Biochemist: The target is the flagellar protein FliJ from Bacillaceae: MANDGRLVRLKQIYDEIETLNPEILSDLNKVIRLYSQAQMLIGYLDADALYRYGAIYAKRKRVHAEVIQASKGTVVEKESLAEIKTYELRLQEAEAKAESRKWQNLFKATENLIIAYRRDERTALEEYKKVNDIYGR

The starting binder is this nanobody: EVQLVESGGGLVQPGGSLTLSCAASGFIFEISYMAWYRQAPGKKRELVAGVYPSDDTEYMDSVKGRFTISRDNAKNSVYLQMNSLRAEDTAVYYCAARLPLEPHTLYWGQGTLVTVSS

Predicted structure:
Amino acid sequence: MANDGRLVRLKQIYDEIETLNPEILSDLNKVIRLYSQAQMLIGYLDADALYRYGAIYAKRKRVHAEVIQASKGTVVEKESLAEIKTYELRLQEAEAKAESRKWQNLFKATENLIIAYRRDERTALEEYKKVNDIYGR
Amino acid sequence: EVQLVESGGGLVQPGGSLTLSCAASGFIFEISYMAWYRQAPGKKRELVAGVYPSDDTEYMDSVKGRFTISRDNAKNSVYLQMNSLRAEDTAVYYCAARLPLEPHTLYWGQGTLVTVSS
């Protein structure tokens, strides 16, 4: 349906990330913070997508039952008609389920990327500390 | 899998207009950077126009005022409206995408040929 403020903010975060170079330590720190903020927003968007899938599923089940109750014939004939009448709802359901899965996958991929970047940050800080210890006080 | 399918290329007279379309799949379109690049024979592929997730746009200098990039998030599609076409606009035009977790990697379509000639 309509975009919300969380999606708008997520898009802004990705625009900011494109201006940064994770090979530079100060930029890497900012990238980690930005991806962490993005991950939280993705979680809310994933939950919204999951709800939309569930709502369509429930609507399809209701319409299916209504068609069976209103129709005449054998059980097989009634089921066949209900499937015909709910075909478009099944397409919408599949689309909504795929959308929910895309957000869920992005959440997990973002988490894995943050873990990798935190490891890189730790390594770079350890190397920086070595150089400073050599030249000390 | 990321897929980008261009359409709308063809032969057009100088001063004419043409609309290129790109249908995208395999990623969350609305949070991705989308762009059009072009490559003329013997030349390097160059950015023509881009649109960010925020809907901010960028254009190469030679096409400003003549070309318009737009995106339709409901259709997972990006468009390039090309007006006042010139012979030097002749090239293979490529749809490109840059995904949020891969901010330094471009994915490419197979291209569509635009020929501007009498």
């Amino acid at each position: 349906m309509a975009n919300d403020g969380r999606l708008v903010r997520l898009k802004q975060i990705y625009d900011e990330i494109e201006t940064l170079n994770p090979e530079i330590l100060s930029d890497l720190n900012k990238v980690i913070r930005l991806y962490s903020q993005a991950q939280m927003l993705i979680g809310y968007l994933d939950a919204d997508a999951l709800y939309r899938y569930g709502a369509i599923y429930a609507k399809r089940k209701r319409v299916h039952a209504e068609v069976i109750q209103a129709s005449k014939g054998t059980v097989v004939e009634k089921e066949s008609l209900a499937e015909i009448k709910t075909y478009e709802l099944r397409l919408q359901e599949a689309e909504a389920k795929a959308e929910s899965r895309k957000w869920q996958n992005l959440f997990k991929a973002t988490e894995n990327l943050i873990i990798a970047y935190r490891r890189d940050e730790r390594t770079a800080l350890e190397e920086y500390k070595k150089v400073n210890d050599i030249y000390g006080r | 899998e990321v897929q980008l399918v261009e359409s709308g290329g063809g032969l057009v007279q100088p001063g004419g207009s043409l609309t290129l379309s790109c249908a995208a799949s395999g990623f969350i379109f609305e949070i991705s950077y989308m762009a059009w690049y072009r490559q003329a024979p013997g030349k390097k592929r160059e950015l023509v126009a881009g649109v960010y997730p925020s809907d901010d746009t960028e254009y190469m200098d030679s096409v400003k005022g003549r070309f318009t990039i737009s995106r339709d998030n409901a259709k997972n599609s990006v468009y390039l409206q090309m007006n006042s076409l010139r012979a030097e606009d002749t090239a293979v035009y490529y749809c490109a995408a840059r995904l949020p977790l891969e901010p330094h990697t471009l994915y490419w379509g197979q291209g569509t040929l635009v020929t501007v000639s009498s």

Structural biologist: All the structures, and every verdict on whether binding rises, falls or holds, are computed rather than measured.

Biochemist: Numbering sequentially along each chain, the first step changes the binder's serine 54 to aspartate, in CDR2. What happens?

Structural biologist: Predicted binding is greatly reduced. Ser54 hydrogen-bonds to the target's Asp15, and the variant cannot be placed reliably. Putting one carboxylate against another probably turns attraction into repulsion.

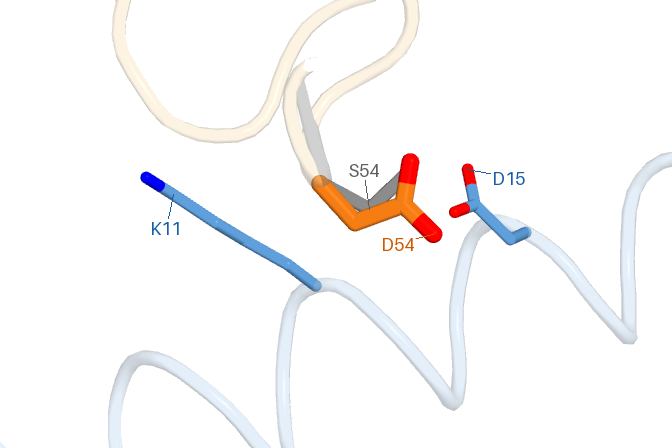
Serine 54 to aspartate near target Lys11 and Asp15, with the old side chain gray, the new one orange and target residues blue. Dashes in these pictures mark polar contacts in a single prediction; a bond that most other predictions lack is treated as absent in the text.

Biochemist: What about isoleucine 31 to valine, in CDR1?

Structural biologist: That is expected to hurt. Ile31 rests against the target's Tyr14 and Trp103, while valine, a carbon shorter, reaches only Tyr14. The smaller hydrophobic contact may explain the loss.

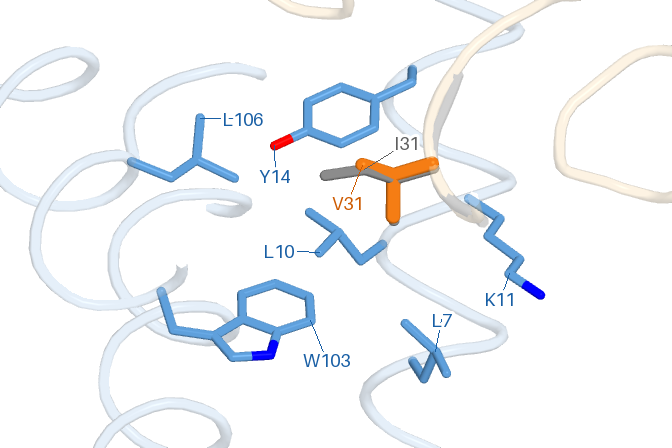
Isoleucine 31 to valine, with target residues including Tyr14 and Trp103.

Biochemist: And phenylalanine 27 to methionine, in the same loop?

Structural biologist: Predicted binding is essentially unchanged, so Phe27 stays. It only grazes the target's Lys102, and methionine finds no lasting partner, which suggests a peripheral position.

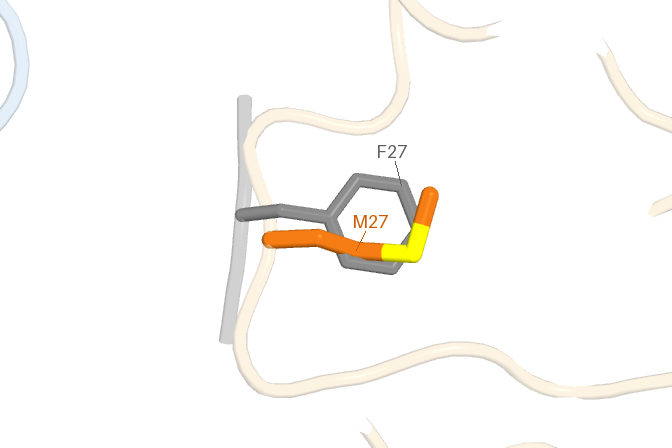
Phenylalanine 27 to methionine, with no target residue near enough to draw.

Biochemist: In CDR3, how does proline 100 to leucine fare?

Structural biologist: It is about level by the score and is not kept. Leucine preserves the packing against target Tyr14 and the backbone hydrogen bond to target Tyr35, and also leans on Tyr35. Elsewhere, binder Ser54 loses its bond to target Asp15, so gains and losses may cancel.

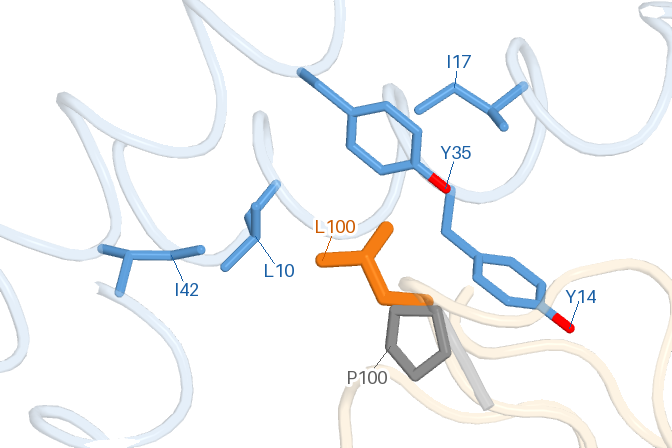
Proline 100 to leucine, with target residues including Tyr14 and Tyr35.

Biochemist: Suppose we combine isoleucine 31 to glutamate with leucine 101 to glycine.

Structural biologist: The calculation strongly disfavors the pair, and no credible complex emerges. Leu101, in CDR3, lies against the target's Tyr35, Leu106, Ala109, Thr110 and Leu113. Glycine removes that side chain and may loosen the loop, while Glu31 brings charge to an aromatic patch. Either could be responsible.

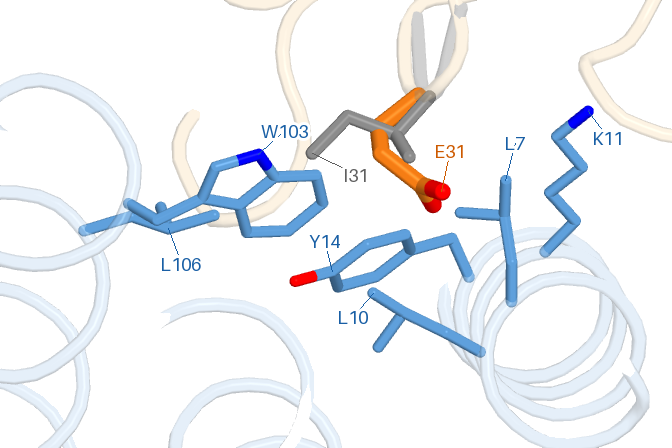
Isoleucine 31 to glutamate, laid onto the earlier design's pose near target Tyr14 and Trp103.

Biochemist: What about isoleucine 31 to phenylalanine with leucine 101 to proline?

Structural biologist: The predicted effect is strongly negative, again without a dependable binding mode. The ring may crowd the space by target Tyr14 and Trp103, or proline may distort CDR3; this step cannot separate them.

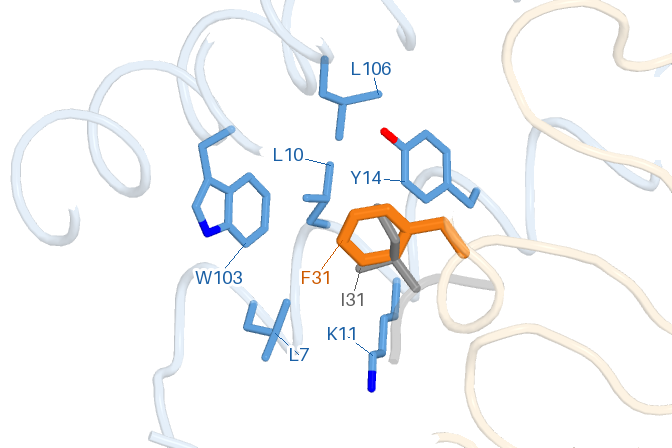
Isoleucine 31 to phenylalanine, with target residues including Leu10, Tyr14 and Trp103.

Biochemist: How does arginine 98 to lysine do, in CDR3?

Structural biologist: The calculation has no real preference, and arginine remains. Both form a salt bridge with the target's Glu18, so the positive charge seems to matter more than its shape.

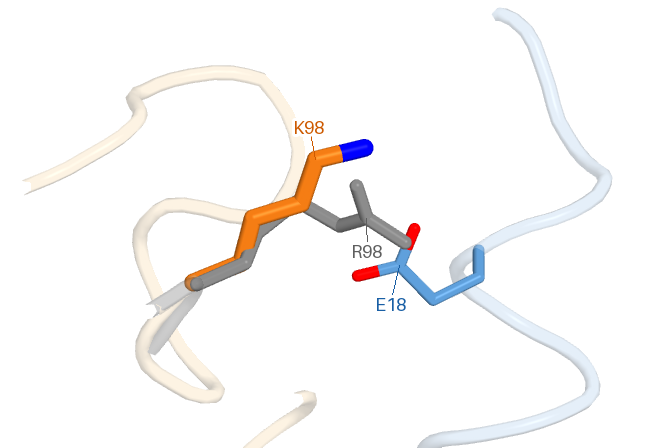
Arginine 98 to lysine beside target Glu18.

Biochemist: Farther along that loop, histidine 104 to arginine?

Structural biologist: Predicted binding is improved, and this becomes the current lead. Histidine merely brushes the target's Leu20 and Pro22, whereas arginine settles against Pro22. Its reach and positive charge plausibly suit an area that includes target Glu18 and Glu23.

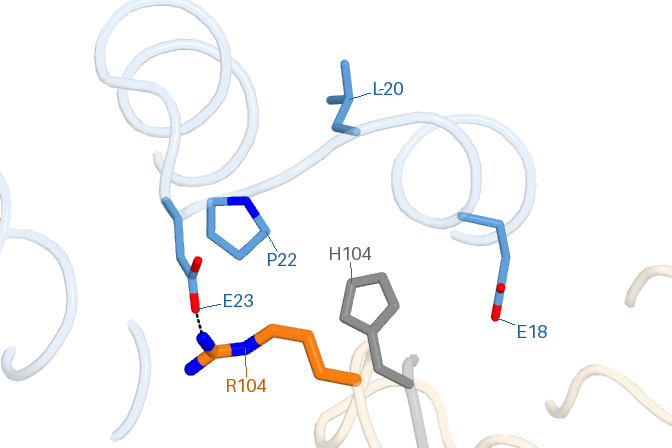
Histidine 104 to arginine among target Glu18, Leu20, Pro22 and Glu23.

Biochemist: On that lead, what do isoleucine 31 to valine and serine 54 to glycine do together?

Structural biologist: They are expected to hurt badly, and the binder's placement becomes uncertain. Glycine lacks the hydroxyl that bonds to target Asp15, and valine trims a side chain touching target Tyr14. Valine alone was already disfavored, so both may contribute.

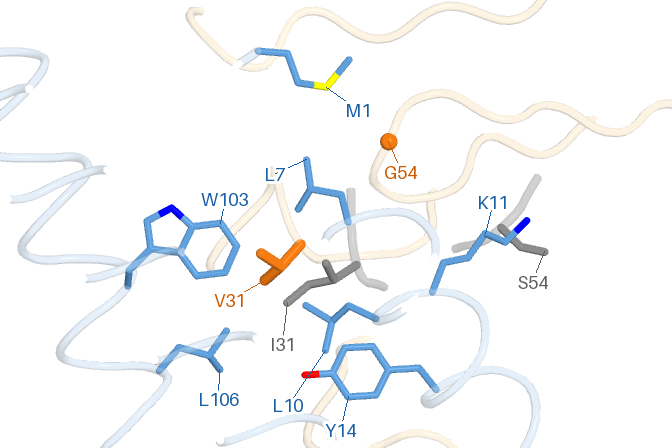
Isoleucine 31 to valine and serine 54 to glycine, with target residues including Lys11, Tyr14 and Trp103.

Biochemist: And aspartate 56 to serine, in CDR2, with proline 100 to leucine?

Structural biologist: The pair is favored by the calculation, and both join Arg104 in the current lead. Asp56 sits near the target's like-charged Asp15, while neutral serine makes no persistent contact. Leu100 again adds packing against target Tyr35. Since leucine alone made little difference earlier, relief of repulsion is a plausible reason, though Ser56 is not tested by itself.

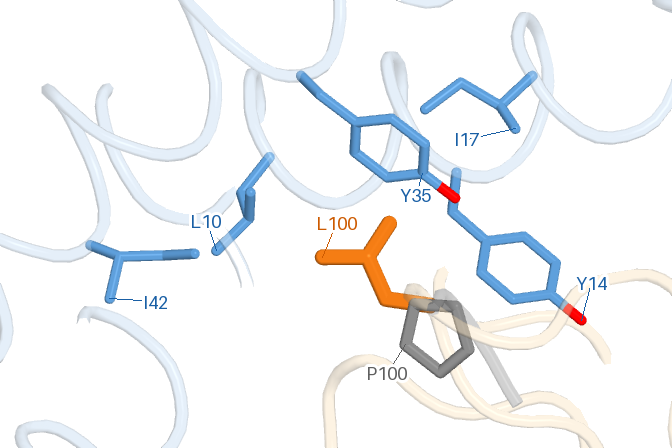
Proline 100 to leucine amid target Leu10, Tyr14, Ile17, Tyr35 and Ile42.

Biochemist: What comes of leucine 101 to alanine?

Structural biologist: It is superior by the score and is carried forward. Alanine keeps the target's Ala109 and Thr110 but gives up Tyr35, Leu106 and Leu113. Meanwhile binder Pro103 reaches Leu113, and binder Ser54 gains a hydrogen bond to target Asp15. Perhaps the smaller side chain lets the loops seat better.

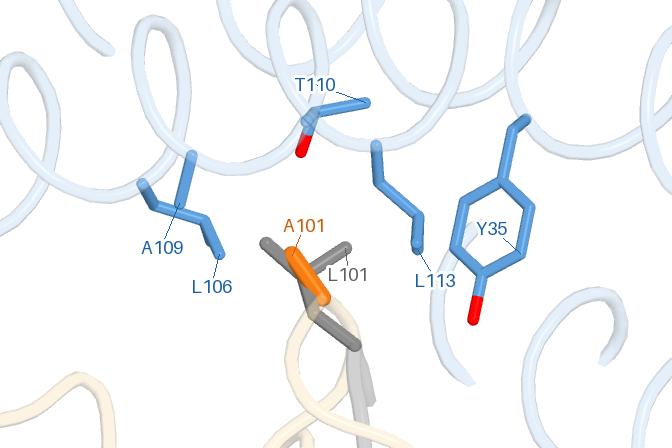
Leucine 101 to alanine facing target Tyr35, Leu106, Ala109, Thr110 and Leu113.

Biochemist: Back in CDR2, tyrosine 52 to phenylalanine?

Structural biologist: The predicted effect is neutral, and tyrosine stays. Either ring lies against the target's Tyr14 and Glu18, so the hydroxyl appears dispensable.

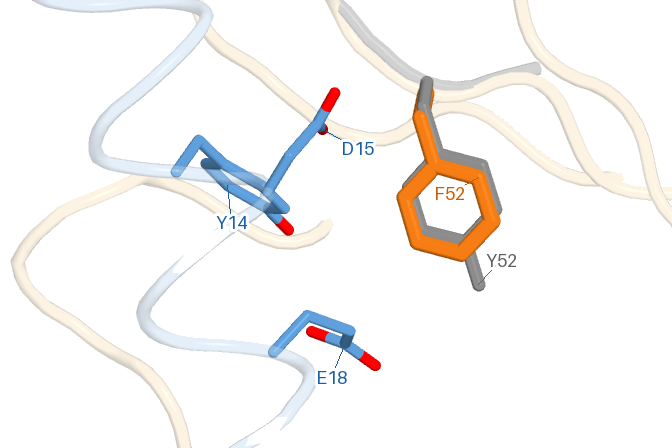
Tyrosine 52 to phenylalanine near target Tyr14, Asp15 and Glu18.

Biochemist: How about glutamate 30 to aspartate in CDR1, plus proline 53 to isoleucine in CDR2?

Structural biologist: That variant is far inferior by the score, with no trustworthy pose. In the current lead, Glu30 touches target Leu7, and Pro53 fits against target Lys11 and Tyr14. Aspartate may fall short, or isoleucine may disrupt a turn that proline holds in shape.

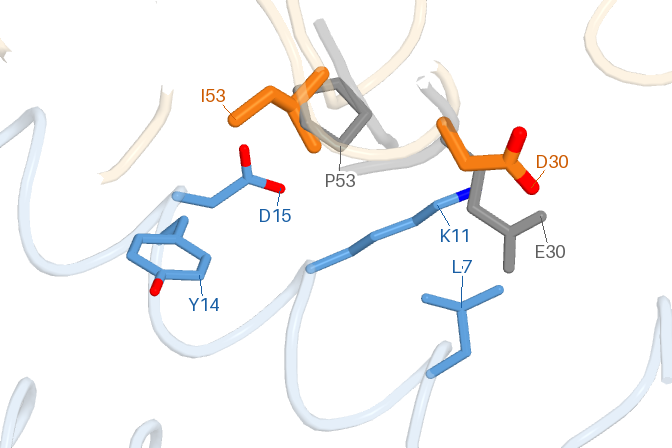
Proline 53 to isoleucine and glutamate 30 to aspartate, with target Leu7, Lys11, Tyr14 and Asp15.

Biochemist: And isoleucine 28 to leucine, in CDR1?

Structural biologist: Predicted binding is reduced. Leucine retains the target's Lys102 and Trp103 and even adds Leu106, although binder Arg98 loses a hydrogen bond to target Tyr14. The contacts do not clearly explain this result.

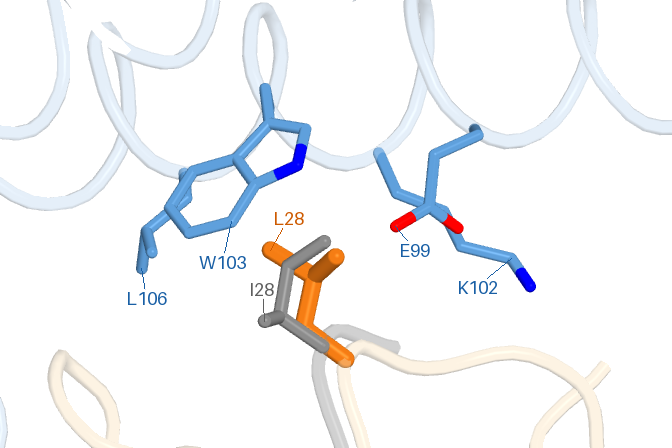
Isoleucine 28 to leucine beside target Glu99, Lys102, Trp103 and Leu106.

Biochemist: What does serine 32 to asparagine do in that loop?

Structural biologist: It is expected neither to help nor to hurt, and is not adopted. Both residues only skim the target's Tyr14. Binder Arg98 loses its hydrogen bond here too, so that loss alone probably does not explain the previous step.

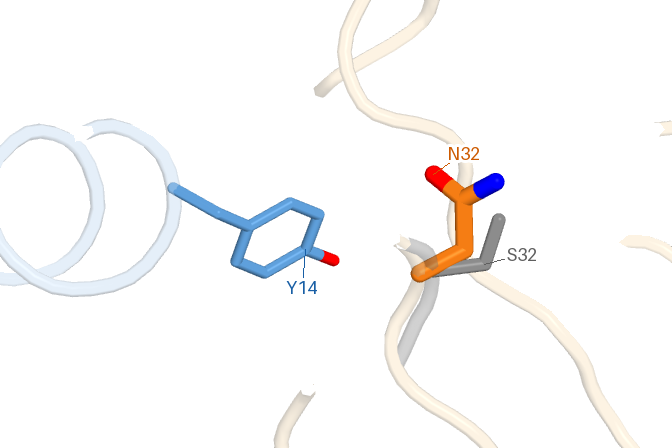
Serine 32 to asparagine next to target Tyr14.

Biochemist: What about serine 54 to glycine on its own?

Structural biologist: It is heavily disfavored by the calculation, which finds no convincing arrangement for the complex. This supports a key role for the hydrogen bond to target Asp15, though glycine's flexibility could also contribute.

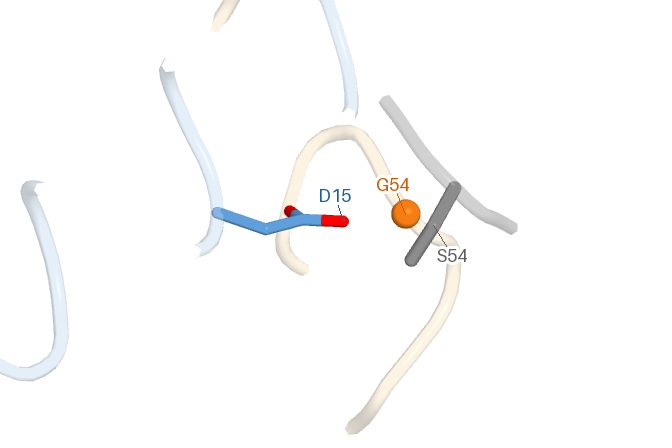
Serine 54 to glycine opposite target Asp15.

Biochemist: And leucine 100 to isoleucine, in CDR3?

Structural biologist: The predicted effect is negative. On the target, isoleucine keeps Tyr14 and the backbone bond to Tyr35, but shifts its other packing from Tyr35 to Leu106. Proline also lacked that Tyr35 packing yet matched leucine, so the cause may instead be isoleucine's branching next to the backbone.

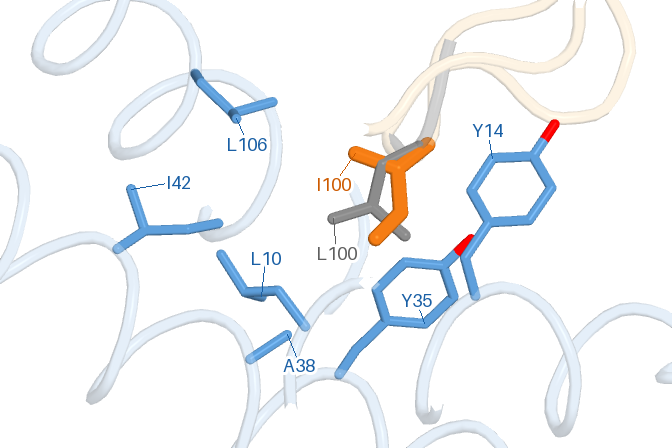
Leucine 100 to isoleucine, with target residues including Tyr14, Tyr35 and Leu106.

Biochemist: Which design comes out best overall?

Structural biologist: The one carrying aspartate 56 to serine, proline 100 to leucine, leucine 101 to alanine and histidine 104 to arginine: EVQLVESGGGLVQPGGSLTLSCAASGFIFEISYMAWYRQAPGKKRELVAGVYPSDSTEYMDSVKGRFTISRDNAKNSVYLQMNSLRAEDTAVYYCAARLLAEPRTLYWGQGTLVTVSS

Its predicted binding is greatly improved over the start, and its interface is modelled with confidence.

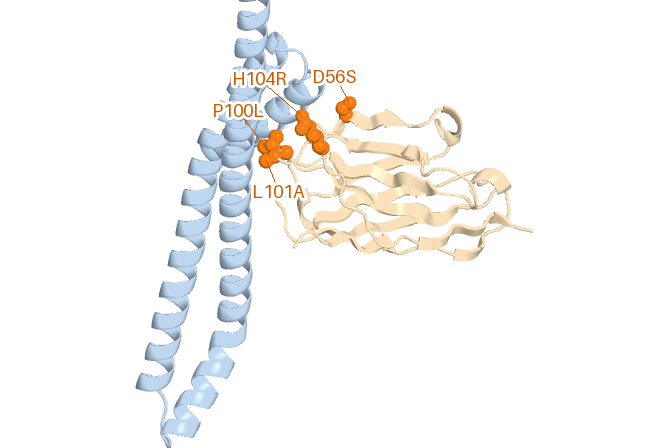
The whole final complex, with the target pale blue, the binder pale orange and side chains that differ from the start as orange spheres.

Biochemist: So what does this target want from a binder?

Structural biologist: The predictions favor hydrophobic packing on its helices. The binder's Tyr33, Tyr52, Pro53 and Leu100 surround target Tyr14, while binder Ile28 and Ile31 cover target Trp103. Shape matters: isoleucine is preferred to leucine at 28 and to valine at 31, leucine to isoleucine at 100, and alanine to leucine at 101. Tyrosine or phenylalanine serves at 52.

They also favor partners for the target's acidic residues: serine at 54 for Asp15, a positive side chain at 98 for Glu18, and arginine at 104, which forms a salt bridge with Glu23 in the final model. A neutral residue probably suits 56. They argue against aspartate or glycine at 54, and counsel caution with edits disfavored only in pairs: aspartate at 30, glutamate or phenylalanine at 31, isoleucine at 53, and glycine or proline at 101.